# Nanobody edits against dynein light chain

Target, dynein light chain: MASAMPPAENMPEKKEKLEPQIKSVDMSEDMQAEAIEVAQEAMEKNTIEKDIAQHIKREFDQRKGATWHCIVGRNFGSFVTHETKHFIYFYLGHVAILLFKTQ

Starting nanobody, numbered sequentially along the chain: QVQLVESGGGLVQPGGSLRLSCAASGSTSAILRMGWYRQAPGEQRESVASMGFSGFERYADSVKGRFTISRDNAKNTVALQMNSLKPEDTAVYYCHAKRLRNSKLYDYWGQGTQVTVSS

Here is the predicted structure of the unmutated complex.
């Protein structure tokens, strides 16, 4: 629930167009927040989809232990087996991001 | 259910420094970004600086090189070191947090702290 606030007419929507749309998830909310923030950073620093995926995968391996996998693109199907509570599929803008862990 | 409490505002001469602090309490899990907005009389509220859970910093162009944001994720606090202050930095500064809950993002605001830069 959001607290009561004055209208946010000056919100920087243009700078923050990368609002997440979570499509499928099996992951704690703290880890979801971390995934979204890492992905936003990756997209700000990289333009090529494979470099975005590499950034996210490397950050999560380093922070959460191996082994993470990340796929970034616009039009793909997927079906994966993942470790319980270590899966998220979400959009940032028009880009889909699949992030999951295997043992 | 997040409460934000700011401190550290005040009156300072041009060229001076202030450090703002903000503590989040209540339901503070999954706060993905914390930071600061400001609003001068008759102006629109504008983003000043923010830091995500991953440590990724964002700054308004007008404050880059002068302001530094820091965040303690364990304590859910954020601080803004403001150096080389100018009269145009005079505003009410609001702490802001963005929190994820049930696949939705929510914004939380503090009550604000006044910063006045004047001779």
């Amino acid at each position: 629930m959001a607290s009561a606030m004055p209208p946010a007419e000056n919100m920087p929507e243009k700078k923050e167009k990368l609002e997440p749309q979570i499509k499928s998830v099996d992951m704690s909310e703290d880890m979801q927040a971390e995934a979204i923030e890492v992905a936003q950073e990756a997209m700000e620093k990289n333009t090529i989809e494979k470099d975005i995926a590499q950034h996210i995968k490397r950050e999560f391996d380093q922070r959460k232990g191996a082994t993470w996998h990340c796929i970034v693109g616009r039009n793909f199907g997927s079906f994966v087996t993942h470790e319980t509570k270590h899966f998220i599929y979400f959009y940032l803008g028009h880009v889909a991001i699949l992030l999951f862990k295997t043992q | 259910q997040v409460q934000l409490v700011e401190s550290g505002g005040g009156l300072v001469q041009p060229g001076g420094s202030l450090r703002l602090s903000c503590a989040a309490s209540g339901s503070t899990s999954a706060i993905l970004r914390m930071g600061w907005y400001r609003q001068a009389p008759g102006e629109q509220r504008e983003s000043v600086a923010s830091m995500g859970f991953s440590g990724f910093e964002r700054y308004a162009d007008s404050v880059k090189g002068r302001f530094t944001i820091s965040r303690d994720n364990a304590k859910n606090t954020v601080a803004l070191q403001m150096n080389s202050l100018k009269p145009e930095d005079t505003a009410v500064y609001y702490c802001h947090a963005k929190r994820l809950r049930n696949s939705k993002l929510y914004d939380y605001w503090g009550q604000g702290t006044q910063v006045t830069v004047s001779s």

All complexes described here were modeled, and every binding outcome is a prediction drawn from those models rather than a measurement.

Step 1. With S54→V in CDR2, the nanobody was expected to be a stronger binder. Serine had hydrogen-bonded to target E41 and, through a backbone contact, to R63. Valine instead rested against target E34, E37 and R63. The binder repositioned, and its backbone from F53 through F56 formed new hydrogen bonds to E37. The small branched side chain probably helped seat the loop where its backbone could engage this helical glutamate. This design became the parent sequence.

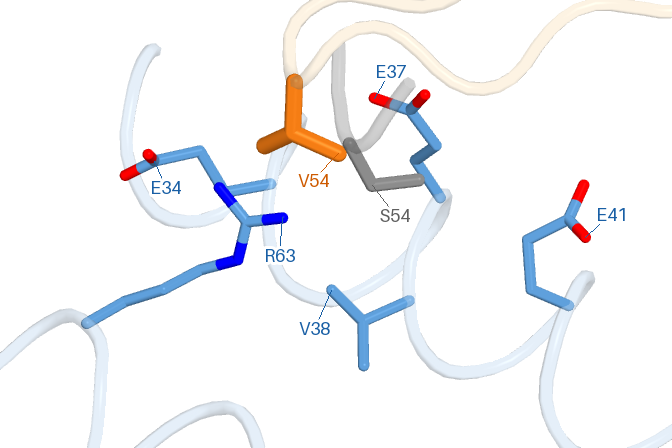
S54→V beside target E34, E37, V38, E41 and R63, with the old side chain in gray, the new one in orange and target residues in blue. Throughout, dashed lines are the polar contacts of just the one model drawn; the discussion ignores those that don't recur across predictions.

Step 2. L32→Y in CDR1 and L105→I in CDR3 together gave an expected weaker binder. Tyrosine kept leucine's contacts with target A33 and I36, while isoleucine kept target P20 but lost E19. Binder F53 also lost contact with target D30. Either the bulkier ring or the altered branching could have impaired the fit, and neither edit was kept.

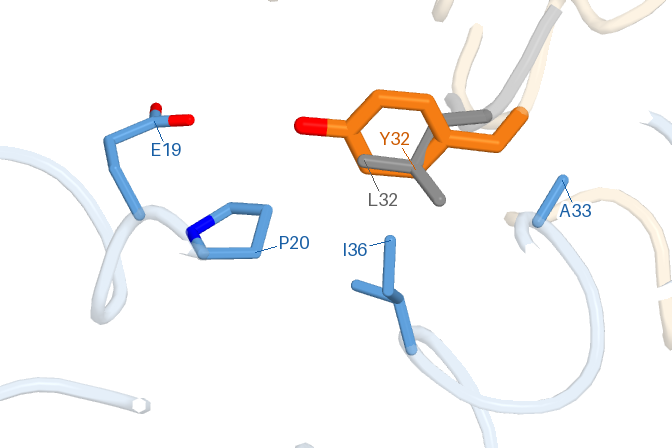
L32→Y with target E19, P20, A33 and I36, the old binder overlaid on the new pose.

Step 3. Pairing L32→A with S103→D in CDR3 was also expected to yield a weaker binder. Alanine no longer reached target I36 and only grazed A33 and E37, whereas aspartate stayed against target I22, as serine had. The binder moved, gaining contact with target V38 but losing D30 and E19. Reduced hydrophobic coverage and a charge beside nonpolar I22 were both plausible costs. The pair was discarded.

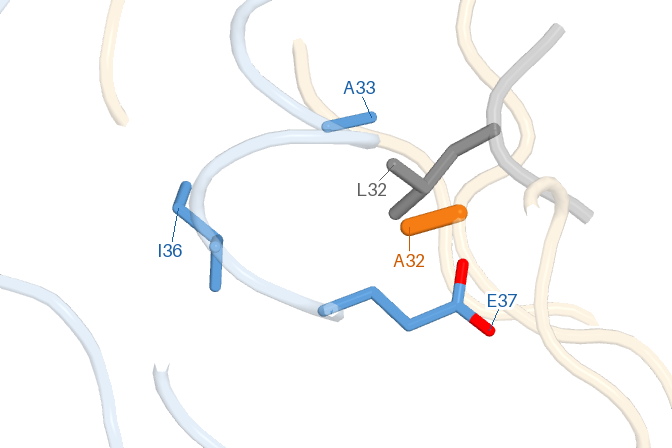
L32→A near target A33, I36 and E37.

Step 4. G55→R in CDR2 left the expected binding strength about the same. Glycine's backbone hydrogen bond to target E37 gave way to an arginine salt bridge with target E59. As the binder adjusted, F56 gained contacts with target V38 and E59, but V54 lost its hydrogen bond to E37 and its contact with E34. The gains and losses apparently offset each other, and G55 was retained.

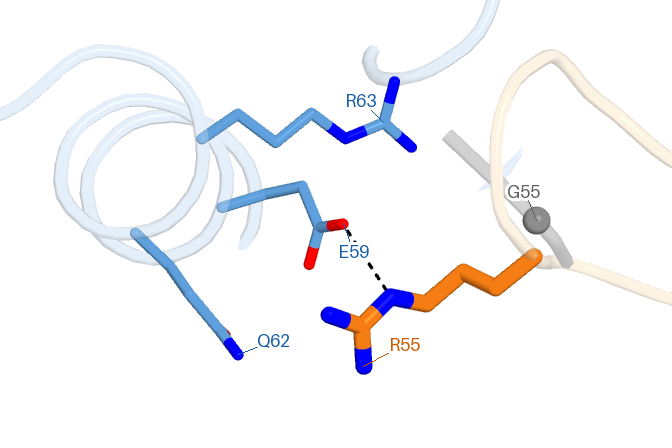
G55→R with target E59, Q62 and R63, the old binder overlaid on the new pose.

Step 5. L32→F alone was expected to make the nanobody a weaker binder. Phenylalanine preserved the contacts with target A33 and I36 and added E37, so no lost contact explained the result. A rigid ring may have fitted this helical surface less well than leucine. The parent sequence stood.

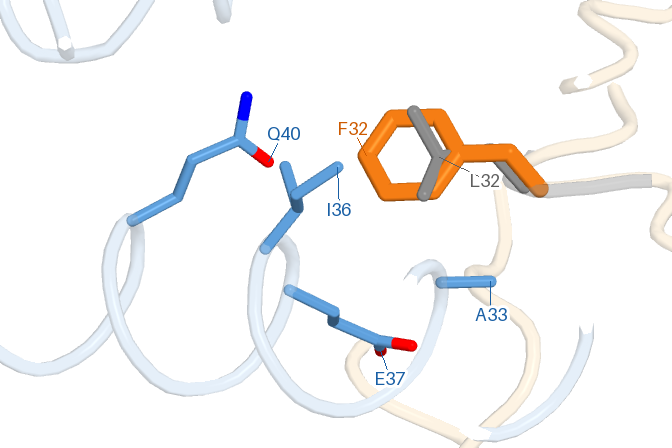
L32→F with target A33, I36, E37 and Q40, the old binder overlaid on the new pose.

Step 6. A weaker binder was expected from S103→Y. Serine had lain against I22 on a target strand, and tyrosine extended that contact to target V25 while the binder changed position. Accommodating the large ring may have cost more than the added contact returned, and the edit was dropped.

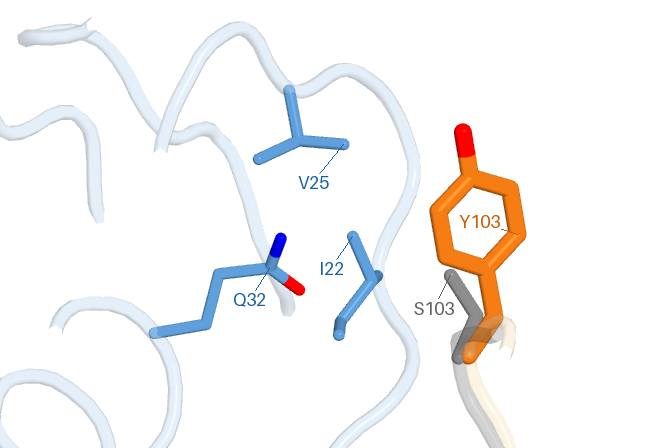
S103→Y with target I22, V25 and Q32, the old binder overlaid on the new pose.

Step 7. The L105→G variant was expected to be a much weaker binder. Leucine had covered E19 and P20 in a target loop, whereas glycine made no lasting contact. Binder F53 picked up target A33, evidently without compensating. Losing the nonpolar contact with proline was a likely cause, perhaps compounded by a more flexible CDR3. L105 was retained.

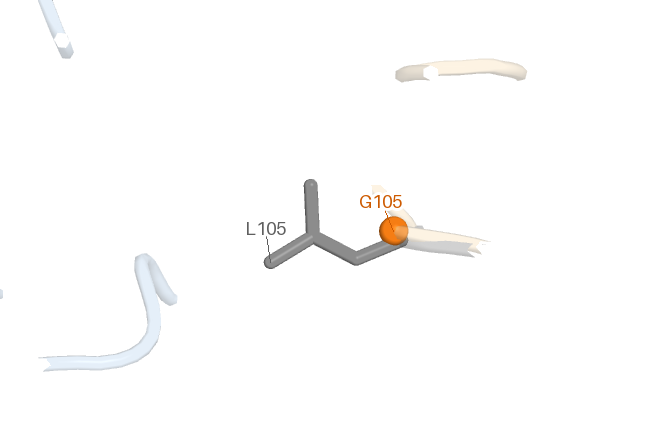
L105→G, with no target residue close enough to be drawn.

Step 8. R58→H in CDR2 was expected to give a binder of similar strength. Arginine had formed salt bridges with target E41 and E44 but had also lain against the like-charged target K17. Histidine gave up all of these and touched target E16, while binder F56 gained V38 and F53 lost D30. Relief of repulsion may have balanced the lost salt bridges. The parent sequence was unchanged.

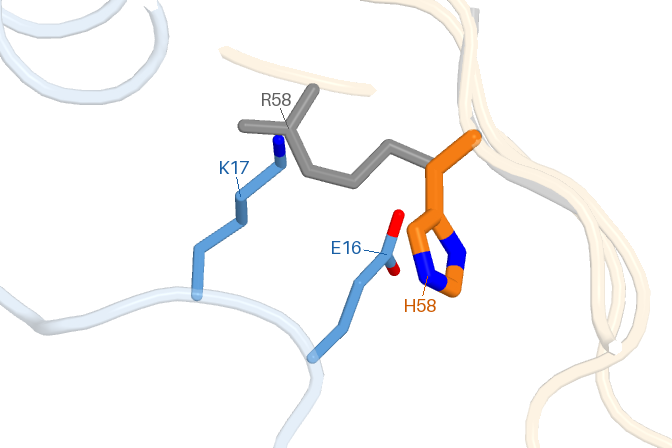
R58→H with target E16 and K17, the old binder overlaid on the new pose.

Step 9. F53→V in CDR2, combined with K98→E in CDR3, produced an expected stronger binder. Valine exchanged phenylalanine's contact with target D30 for A33, keeping E34 and the backbone hydrogen bond to E37. Glutamate replaced lysine's salt bridge to target E19 with one to K17, although it remained near the now like-charged E19. Binder V54 gained a backbone hydrogen bond to target R63, F56 reached V38 and L100 reached I36, while L105 lost E19. Closer seating against the helices may have accounted for the improvement, but neither edit could be credited alone. Both joined V54 in the new parent sequence.

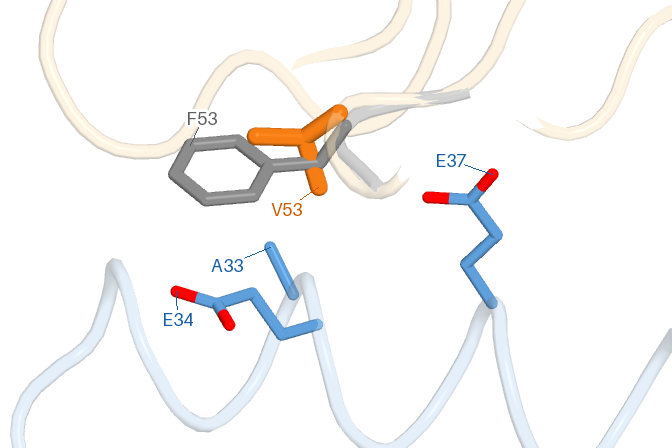
F53→V with target A33, E34 and E37, the old binder overlaid on the new pose.

Step 10. With R33→K in CDR1 and V53→D, the design was expected to be a much weaker binder. Lysine lost arginine's salt bridge to target E37 and only brushed target K17. Aspartate kept the backbone hydrogen bond to E37 but replaced valine's contacts with A33 and E34 with a negative charge near E34, and the binder moved. Both the lost ion pair and the new repulsion could have contributed. The edits were set aside.

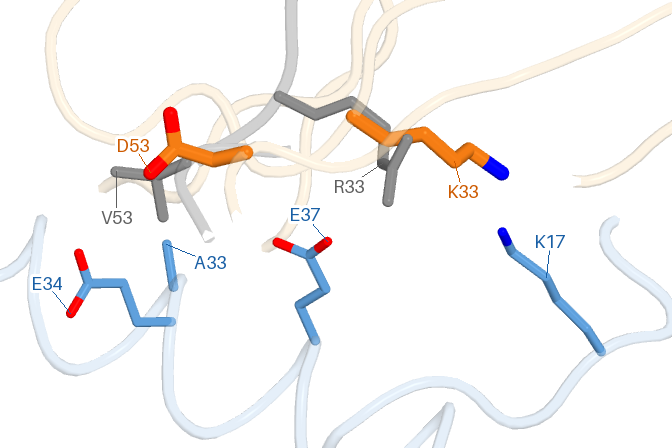
V53→D and R33→K near target K17, A33, E34 and E37.

Step 11. S103→V made little difference to the expected binding strength. Valine lay against target I22 just as serine had, suggesting that a modest increase in hydrophobicity offered no advantage here. S103 was kept.

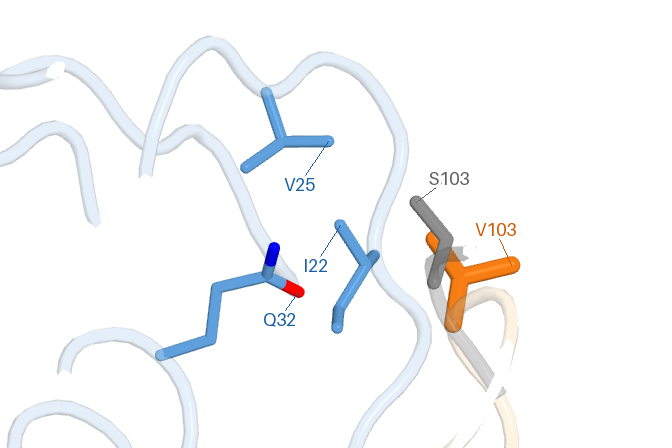
S103→V near target I22, V25 and Q32.

Step 12. The S103→G variant was likewise expected to be a comparable binder. Glycine made only glancing contact with target P20 and I22. In the adjusted complex, binder framework residue R45 reached target P12, F56 reached E59, and E98 formed a salt bridge with K14. The serine side chain thus appeared dispensable, although these new contacts may have masked a loss. The parent sequence stood.

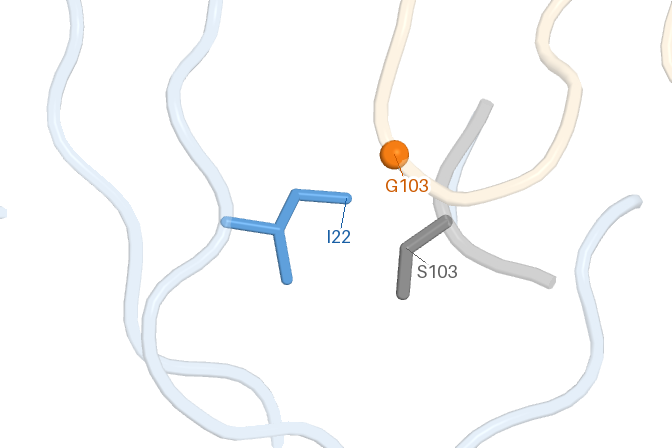
S103→G near target I22.

Step 13. L32→F together with R101→Y in CDR3 was expected to give a much weaker binder. Phenylalanine added target E37 and Q40 to leucine's contacts with A33 and I36. Tyrosine lost arginine's salt bridge to target E29 and scarcely met that residue, while binder R33 came near the like-charged target K17. Because L32→F alone had carried a smaller penalty in step 5, the lost salt bridge probably added to the cost, although the parent sequences differed. Neither edit was carried forward.

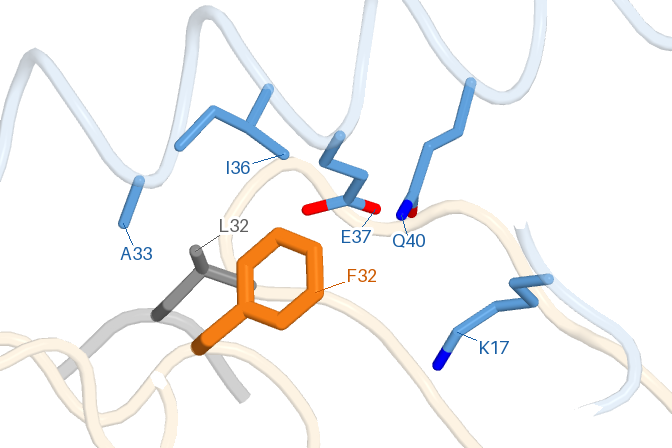
L32→F near target K17, A33, I36, E37 and Q40.

Step 14. On its own, V53→D gave an expected much weaker binder. As in step 10, aspartate kept the backbone hydrogen bond to target E37, lost valine's contacts with A33 and E34, and brought its carboxylate close to that of E34. The binder repositioned, placing R33 near target K17. An acid facing this acidic helix was the likely cause, and this edit could account for the outcome of step 10 without R33→K. V53 was retained.

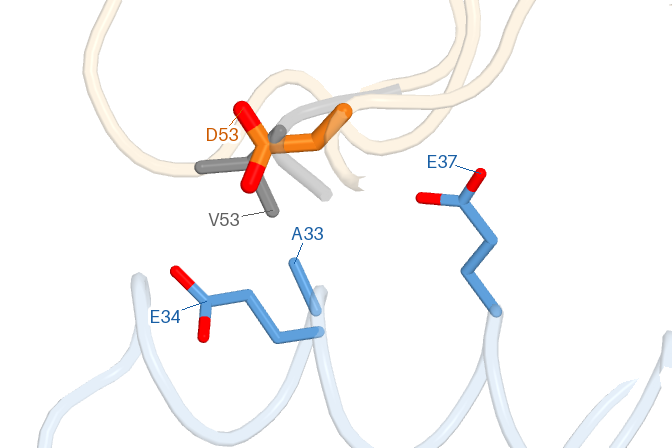
V53→D near target A33, E34 and E37.

Step 15. Expected binding was about the same after E98→I. Isoleucine made no persistent target contact, removing both the salt bridge to target K17 and the repulsion from E19. Binder F56 also lost V38, and L100 lost I22. The opposing charge interactions may have left E98 with little net contribution. The parent sequence kept E98.

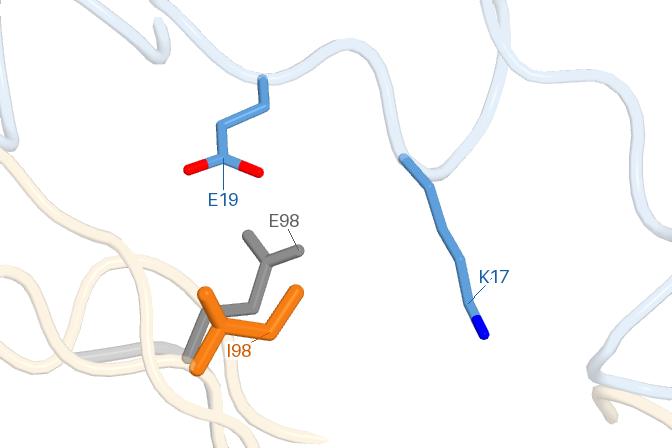
E98→I near target K17 and E19.

Step 16. A much weaker binder was expected when L32→I was combined with L100→Q in CDR3. Isoleucine retained target A33 and I36 and added E37. Leucine at position 100 had spanned target I22, Q32 and I36, whereas glutamine hydrogen-bonded to Q32 and kept I36 but lost I22. The binder moved, and G55 lost its backbone hydrogen bond to E37. A polar amide may have suited this largely nonpolar patch poorly, although its effect was not separated from that of L32→I. Both edits were dropped.

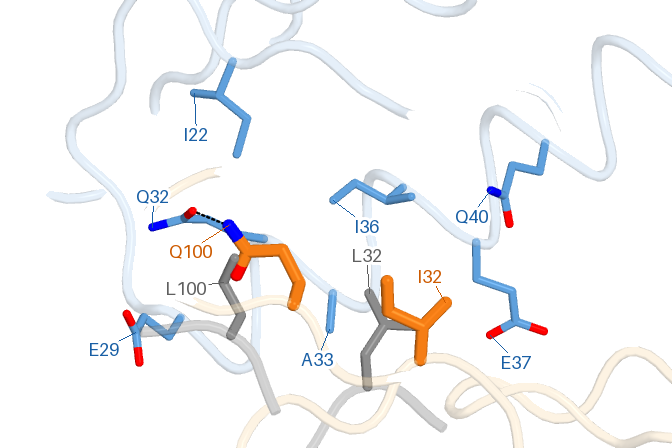
L100→Q and L32→I near target I22, E29, Q32, A33, I36, E37 and Q40.

Step 17. F56→T in CDR2 was expected to be neither a stronger nor a weaker binder. Phenylalanine had rested on target E37, V38 and E41. Threonine lost V38 but kept the backbone hydrogen bond to E37 and added hydrogen bonds to E37 and E41. Polar interactions apparently substituted for the ring's surface contact. F56 remained in the parent sequence.

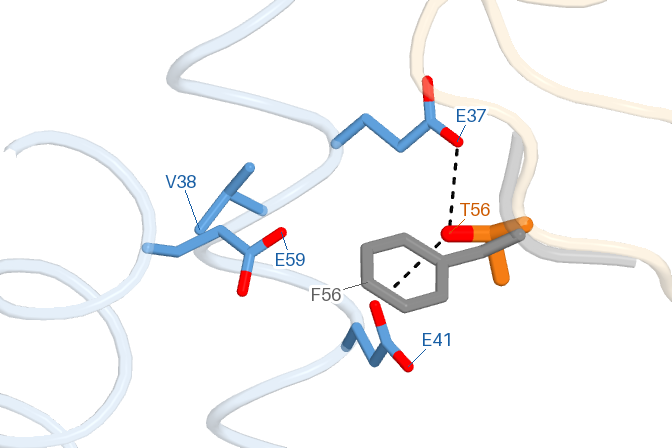
F56→T near target E37, V38, E41 and E59.

Step 18. G55→W and L100→F together yielded an expected much weaker binder. Tryptophan lost glycine's backbone hydrogen bond to target E37 and only skimmed R63. Phenylalanine kept leucine's contacts with target I22, Q32 and I36 and added A33. The binder moved, and V53, V54 and F56 also lost their backbone hydrogen bonds to E37. That loss probably drove the result, but either ring could have caused it, and arginine had been tolerated at position 55. The pair was discarded.

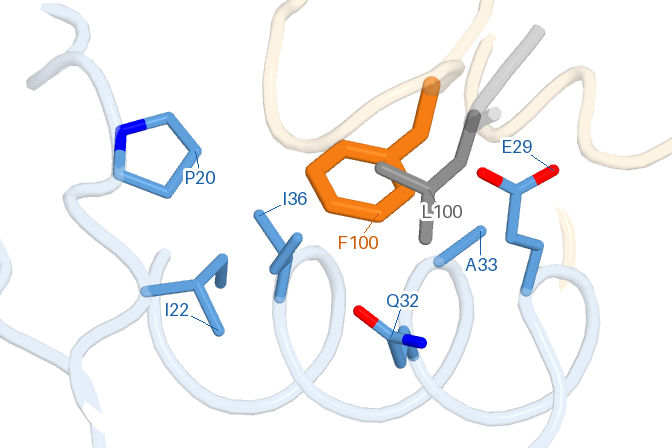
L100→F near target P20, I22, E29, Q32, A33 and I36.

Step 19. G52→H in CDR2 was expected to make a weaker binder. Glycine had been in marginal contact with target E37, and histidine hydrogen-bonded to it. However, the binder repositioned, and E37 lost its salt bridge with binder R33 and its hydrogen bonds to the V53 and V54 backbone. The added side chain appeared to displace better partners for E37, and G52 was retained.

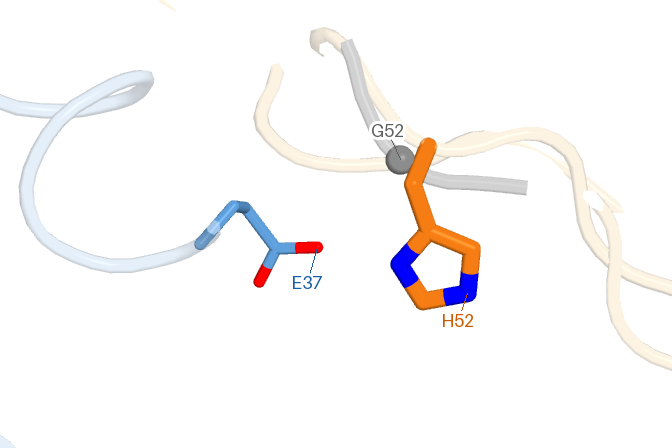
G52→H near target E37.

The best design overall was the parent sequence from step 9, carrying F53→V, S54→V and K98→E. It was expected to be a much stronger binder than the starting nanobody, and its interface was modeled with confidence.

Final sequence: QVQLVESGGGLVQPGGSLRLSCAASGSTSAILRMGWYRQAPGEQRESVASMGVVGFERYADSVKGRFTISRDNAKNTVALQMNSLKPEDTAVYYCHAERLRNSKLYDYWGQGTQVTVSS

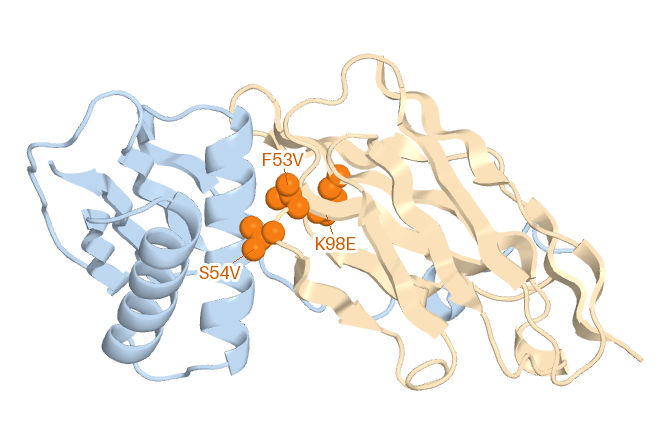
The final complex, with the target in pale blue, the binder in pale orange and side chains that differ from the start as orange spheres.

Overall, the predictions favored a binder organized around target E37, with a salt bridge from R33 and hydrogen bonds from the CDR2 backbone at positions 53 to 56. They favored glycine at 52 and compact nonpolar side chains at 53 and 54, against target A33, E34, V38 and R63. Leucines suited the nonpolar patches: L32 on target A33 and I36, L100 between I22 and I36, and L105 on P20. Binder R101 supplied a positive partner for target E29. The support for R33, L100 and R101 came only from paired edits and was therefore less direct.

The predictions tolerated arginine at binder position 55, threonine at 56, histidine at 58, isoleucine at 98 and small uncharged residues at 103. They disfavored an acid at 53, aromatic rings at 32 and 103, histidine at 52 and removal of the side chain at 105. Added contacts were not expected to strengthen binding when they came at the expense of the network around target E37.